# Side-chain requirements for a minibinder against a killing trait domain

A helical surface rich in leucine, isoleucine and alanine, but interspersed with charged residues, poses a double problem: a binder must fit the nonpolar patches closely while accommodating the charges around them. The target here is such a surface, on a killing trait domain-containing protein from Pseudomonadota, and the binder is an 88-residue, three-helix minibinder. All structures and binding effects described below are computed, not measured.

Target sequence: MADNTNTNAAIADMKREIAELSGLSLATGVILTQLLQKIASREMNPQASATTIVNNARAAIESFTSKAGSDPVMKARALDAVKQYEDQIRSVLRD

Starting binder: SEEEKEELEEEAEEIIERLIRDLFLLAAIYKNSNLSEEERRIYSLVISSTFSILGRVLEILARLRGESPEEAVEEVEEIMEAIEDLIN

This is the structural model for those sequences.
Amino acid sequence: MADNTNTNAAIADMKREIAELSGLSLATGVILTQLLQKIASREMNPQASATTIVNNARAAIESFTSKAGSDPVMKARALDAVKQYEDQIRSVLRD
Amino acid sequence: SEEEKEELEEEAEEIIERLIRDLFLLAAIYKNSNLSEEERRIYSLVISSTFSILGRVLEILARLRGESPEEAVEEVEEIMEAIEDLIN
Repeated sequence: MADNTNTNAAIADMKREIAELSGLSLATGVILTQLLQKIASREMNPQASATTIVNNARAAIESFTSKAGSDPVMKARALDAVKQYEDQIRSVLRD
Repeated sequence: SEEEKEELEEEAEEIIERLIRDLFLLAAIYKNSNLSEEERRIYSLVISSTFSILGRVLEILARLRGESPEEAVEEVEEIMEAIEDLIN
């Protein structure tokens, strides 16, 4: 019972830090989208430009996760995150 | 509780996945675009900031898994090397 207080304090601290880092990571994603949209819009075909960039990123992630011996679940989730991002950026570039 | 630790671990993994996605996308833009010197500076700052966030999340994940802090350092270094290879 007494040790529960120290464990709860440590979990509460980590929960607070994770919440902060989650917000920062979302802000990074917003910044990235703005940067990609700006760069792609300079091209004659913004959709094709964005697709090329996303495909290069996906290929690099596949190579990294294969060589590093990474957690298979993290690999699958990272690739899913890129796929979802591709759909998002294509929507933004349509208008 | 053990349930709380598992939930935090899942949240950390989700953040890490997004940050890895963002890093490789940033690097792909940096490599494959005609960026001005000002733009290159901005991208470098965003990449550096993103690595800082990633390192903090990986540290928390290591603590949740009962792993040494060295595991988080090694993972950051592996991702950084992959990013540098993509850029160069």

Each round tests a substitution in the parent, the best design up to that point.

## 1. V57A

V57A, in binder helix 2, leaves predicted binding essentially unchanged. Val57 packs against target Leu21, which alanine only grazes. Binder Ile53 also loses Leu21, but binder Ile15 picks it up, perhaps compensating. The parent is retained.

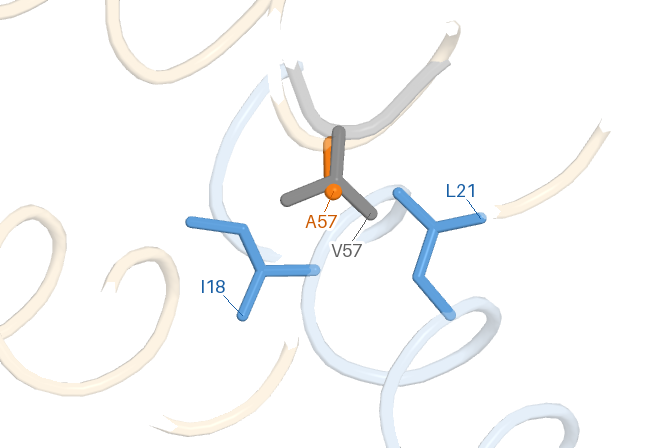
V57A beside target Ile18 and Leu21, with the old side chain in gray, the new one in orange and target residues in blue. Here and below, any dashes link polar atoms that lie close in one sampled model; only those that persist from model to model count as bonds in the text.

## 2. Y43K

Y43K, also in helix 2, is predicted to bind worse and is discarded. Tyr43 packs against target Leu35 and hydrogen-bonds to its backbone. Lysine preserves the packing but not the bond, suggesting that a flexible, charged chain substitutes poorly for a rigid ring bearing a hydroxyl.

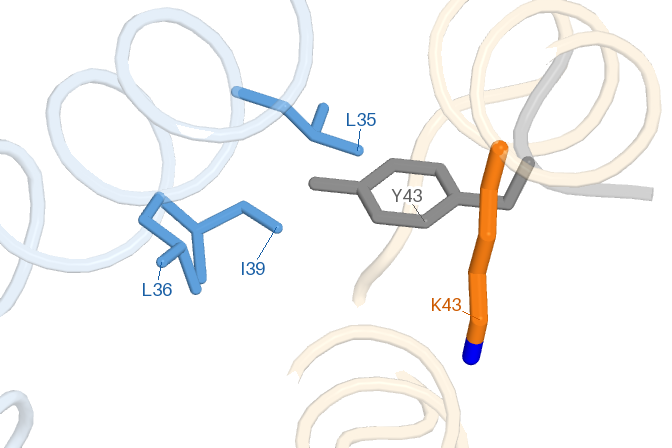
Position 43 in Y43K, with target Leu35, Leu36 and Ile39.

## 3. E10K

E10K, in helix 1, is favored by the calculation and becomes the parent. Glu10 forms a salt bridge with target Arg77, whereas lysine has no persistent target contact. Farther away, binder Ser33 gains packing on target Ile39, and binder Glu39 pairs with target Lys38. The benefit may be indirect, since the local contacts do not explain it.

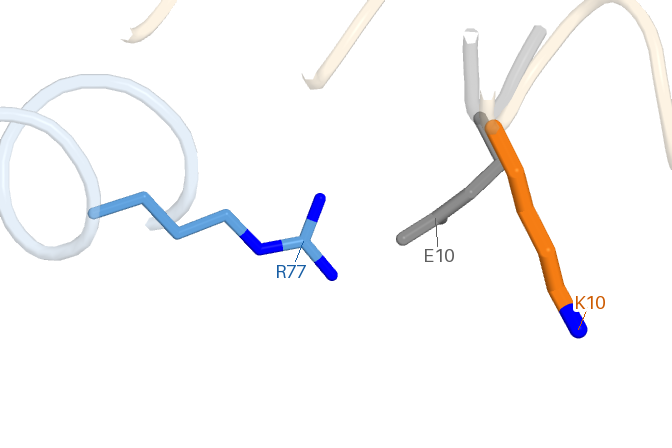
The E10K substitution near target Arg77.

## 4. L25M

With L25M, in helix 1, predicted binding is weaker, so leucine stays. Both side chains contact target Leu32, Val54, Ala57 and Tyr85, although neighboring binder Phe24 loses target Ala57. Methionine is equally plausible chemically, but its flexible, unbranched chain may fit this hydrophobic pocket less snugly.

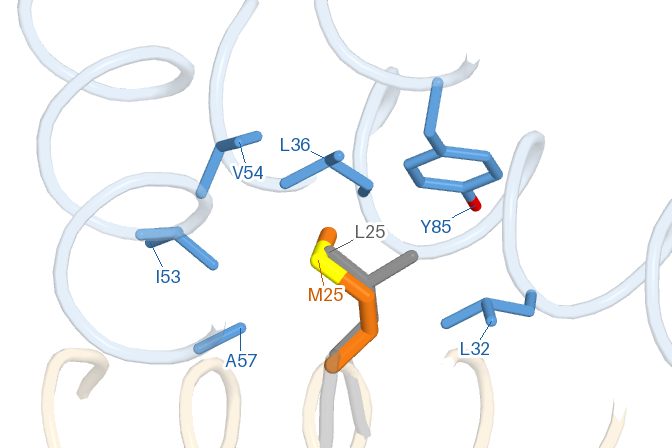
L25M among target Leu32, Leu36, Ile53, Val54, Ala57 and Tyr85.

## 5. R21A

R21A, in helix 1, is superior by the score and is carried forward. Arg21 lies against target Ala81, Val82 and Tyr85, a largely nonpolar setting for a charge. Alanine only brushes target Ile61, Ala78, Ala81 and Val82, while binder Asp22 now packs against and hydrogen-bonds to Tyr85. Removing arginine plausibly relieves crowding and the cost of burying a charge, outweighing the lost salt bridge between binder Glu13 and target Arg77.

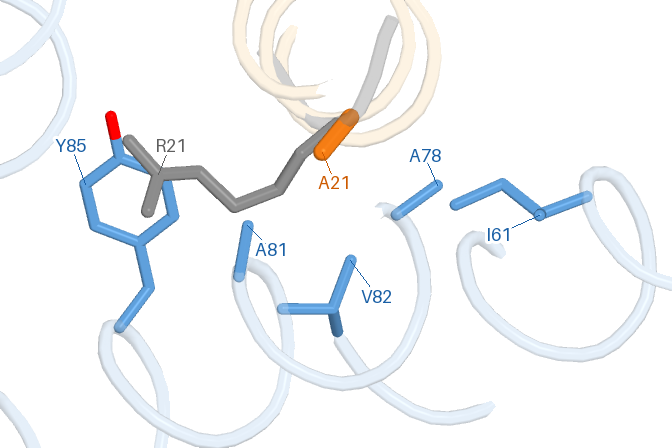
R21A with target Ile61, Ala78, Ala81, Val82 and Tyr85.

## 6. E17R

The predicted effect of E17R, in helix 1, is negative, and the parent stands. Binder Glu17 packs against target Met74 and Arg77 and forms a salt bridge with the latter. Arginine still touches Arg77 but loses Met74 and brings like charges together, a likely source of the penalty.

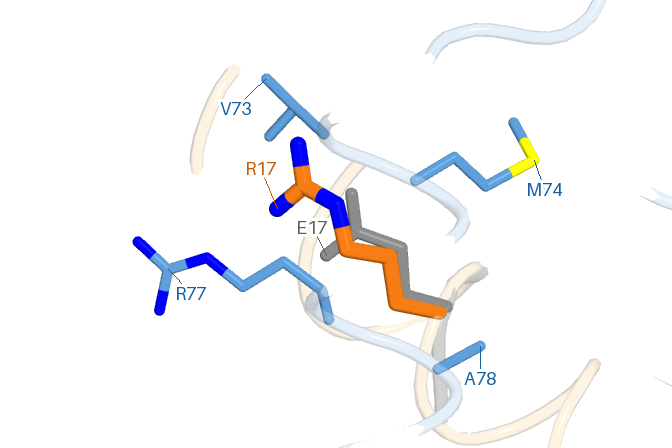
E17R facing target Val73, Met74, Arg77 and Ala78.

## 7. E17A

E17A, at the same position, is predicted to bind better and becomes the parent. Alanine gives up the salt bridge and the Met74 contact but still packs on target Arg77. Binder Glu14 now also rests against Arg77, and binder Ile20 against Met74. A small, neutral residue apparently allows a better fit here than either long, charged one.

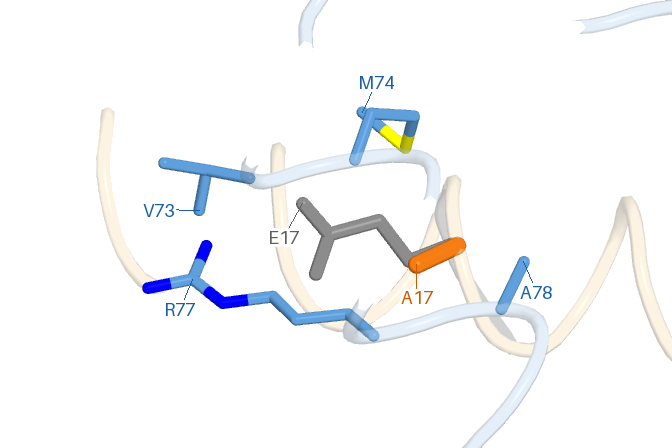
E17A alongside target Val73, Met74, Arg77 and Ala78.

## 8. S1A

S1A, at the binder's N-terminus, is neutral by the score and is not kept. Serine and alanine both make only glancing contact with target Asn8 and Ile11, so the hydroxyl seems to contribute little.

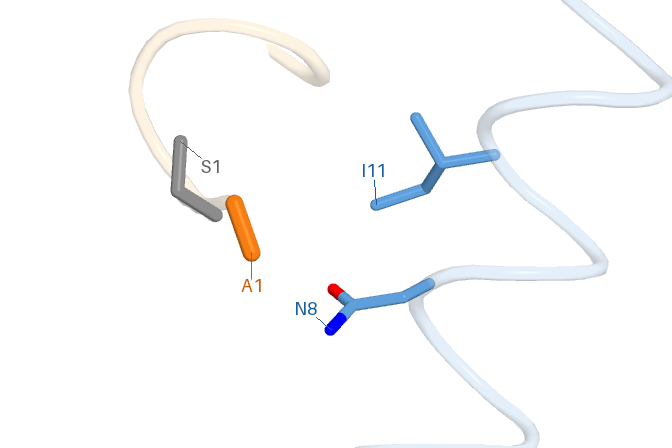
S1A near target Asn8 and Ile11.

## 9. L25I

L25I is predicted to bind about as well as the parent, which remains. Isoleucine keeps target Leu32, Ala57 and Tyr85 but loses Val54, while binder Phe24 regains target Ala57. Taken with the methionine result, this suggests that the pocket prefers a branched aliphatic side chain but accepts either branching pattern.

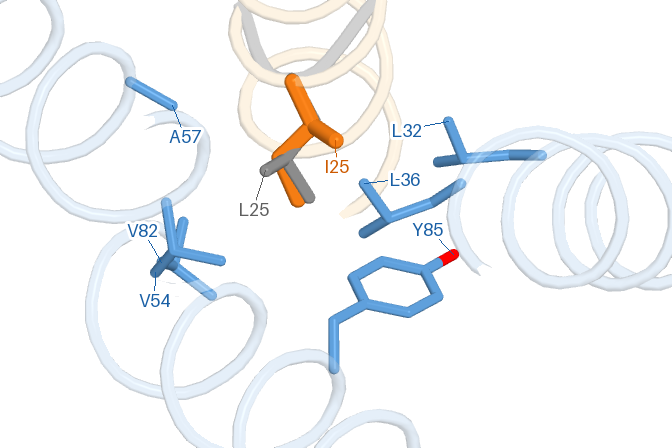
L25I amid target Leu32, Leu36, Val54, Ala57, Val82 and Tyr85.

## 10. S33A

The calculation is indifferent to S33A, in the loop after helix 1, and serine stays. Either residue packs against target Ile39, consistent with a contact that needs no hydroxyl.

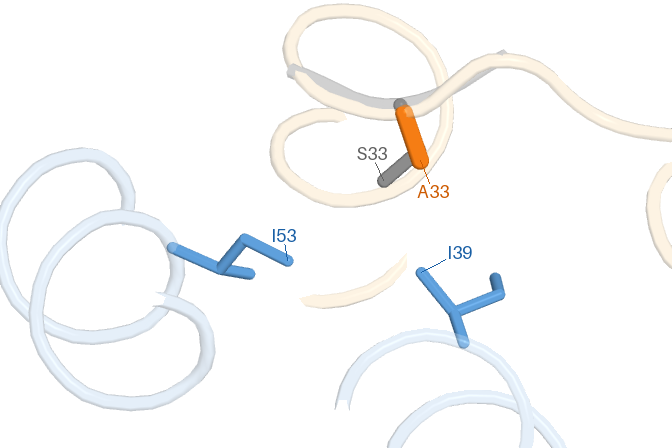
S33A with target Ile39 and Ile53.

## 11. L86N

L86N, in helix 3, makes no appreciable difference to predicted binding and is set aside. Leucine's packing on target Ala60 gives way to a hydrogen bond from asparagine to target Asn56. At this edge of the interface, polar and nonpolar contacts appear to trade evenly.

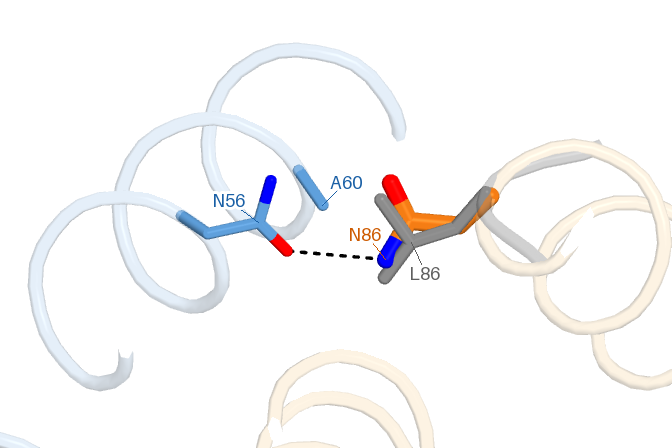
L86N next to target Asn56 and Ala60.

## 12. K10D

K10D is level with the parent by the score, so lysine remains. Lys10 scarcely reaches target Arg77, whereas aspartate restores a salt bridge to it. That bridge brings no predicted gain, yet the acid brings no penalty, so charge alone cannot explain the advantage of lysine over glutamate.

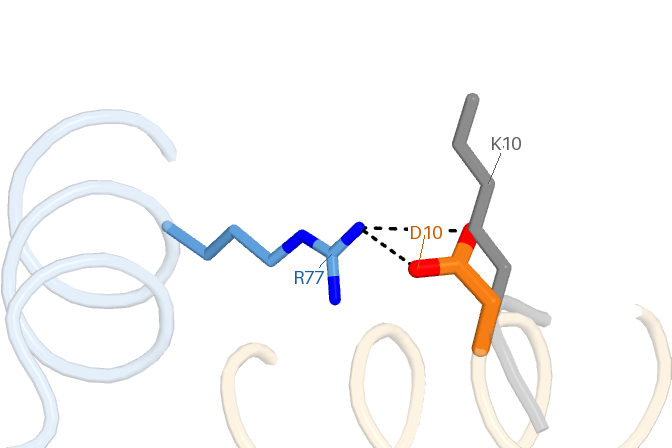
K10D beside target Arg77.

## 13. K10R

With K10R, predicted binding is again unchanged, and the parent is kept. Arginine, like lysine, makes only marginal contact with target Arg77. Position 10 thus accepts either charge, and why glutamate fares worse remains unresolved.

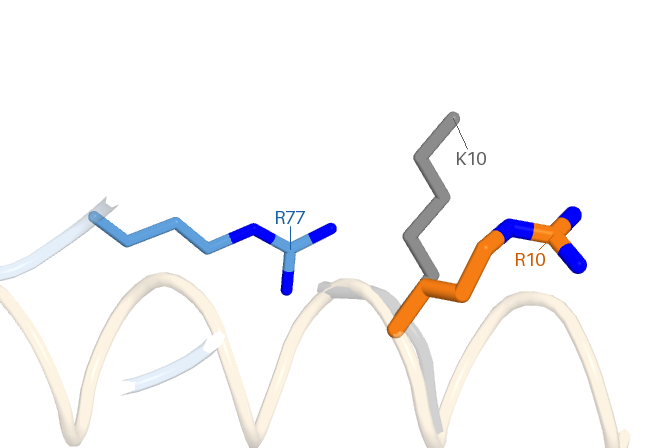
K10R in the vicinity of target Arg77.

## 14. I16T

The predicted effect of I16T, in helix 1, is negligible, and it is not adopted. Threonine is smaller and more polar than isoleucine but shares its β-branching, which may be why it preserves the packing on target Met74.

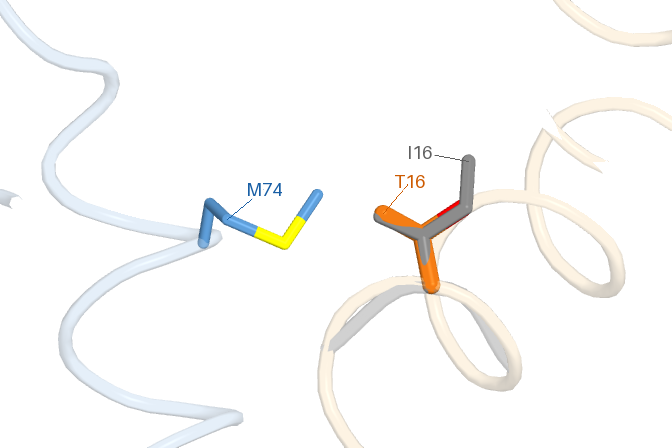
I16T against target Met74.

## 15. E38D

E38D, in helix 2, is neither favored nor disfavored by the calculation, and glutamate stays. Binder Glu38 just grazes target Lys38, and the shorter aspartate has no lasting target contact, so there is apparently little to lose.

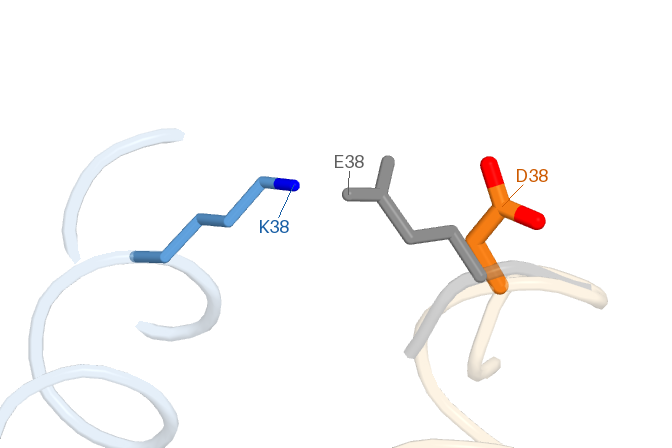
Binder substitution E38D near target Lys38.

## 16. I60V

I60V, in helix 2, is predicted to bind comparably and does not replace the parent. Valine retains isoleucine's contacts with target Met14, Glu17 and Ile18, suggesting that the extra carbon is dispensable.

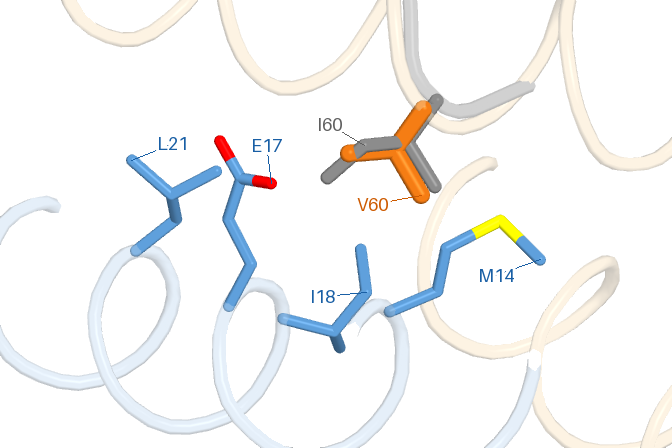
I60V with target Met14, Glu17, Ile18 and Leu21.

## The resulting design

The best design is E10K+R21A+E17A, obtained in round 7. It is far superior to the starting binder by the score, and its interface is predicted with confidence.

Final binder: SEEEKEELEKEAEEIIARLIADLFLLAAIYKNSNLSEEERRIYSLVISSTFSILGRVLEILARLRGESPEEAVEEVEEIMEAIEDLIN

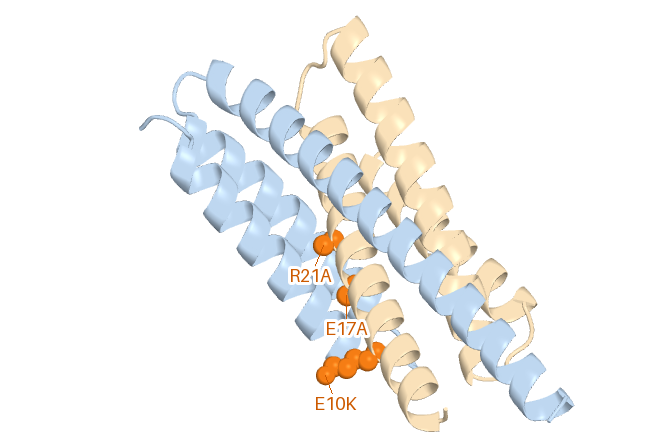
The final complex, with the target in pale blue, the binder in pale orange and side chains that differ from the start as orange spheres.

## What the target asks of a binder

The predictions favor a mostly hydrophobic interface centered on binder helix 1. Phe24 covers target Ala60, Ile61 and Phe64, while position 25 needs a branched aliphatic residue, leucine or isoleucine, against target Leu32, Ala57 and Tyr85. From helix 2, Ile53, Val57 and Ile60 meet the stripe of target Met14, Ile18, Leu21 and Leu24, with smaller side chains tolerated individually at 57 and 60.

In the modelled complex, polar contacts supplement this packing. Binder Asp22 hydrogen-bonds to target Tyr85, binder Arg56 pairs with target Glu17 and Glu20, and binder Glu39 with target Lys38 and Arg42. These binder residues, like Phe24 and Ile53, are never varied, so their importance is inferred from structure alone.

The clearest computed preference is for alanine at binder positions 17 and 21, opposite the target helix carrying Arg77, Ala78 and Ala81. Salt bridges to Arg77 from positions 10 and 17 appear unnecessary, and lysine, arginine and aspartate serve similarly at 10. The predictions advise against long, charged side chains at 17 and 21, glutamate at 10, methionine at 25, and lysine in place of Tyr43.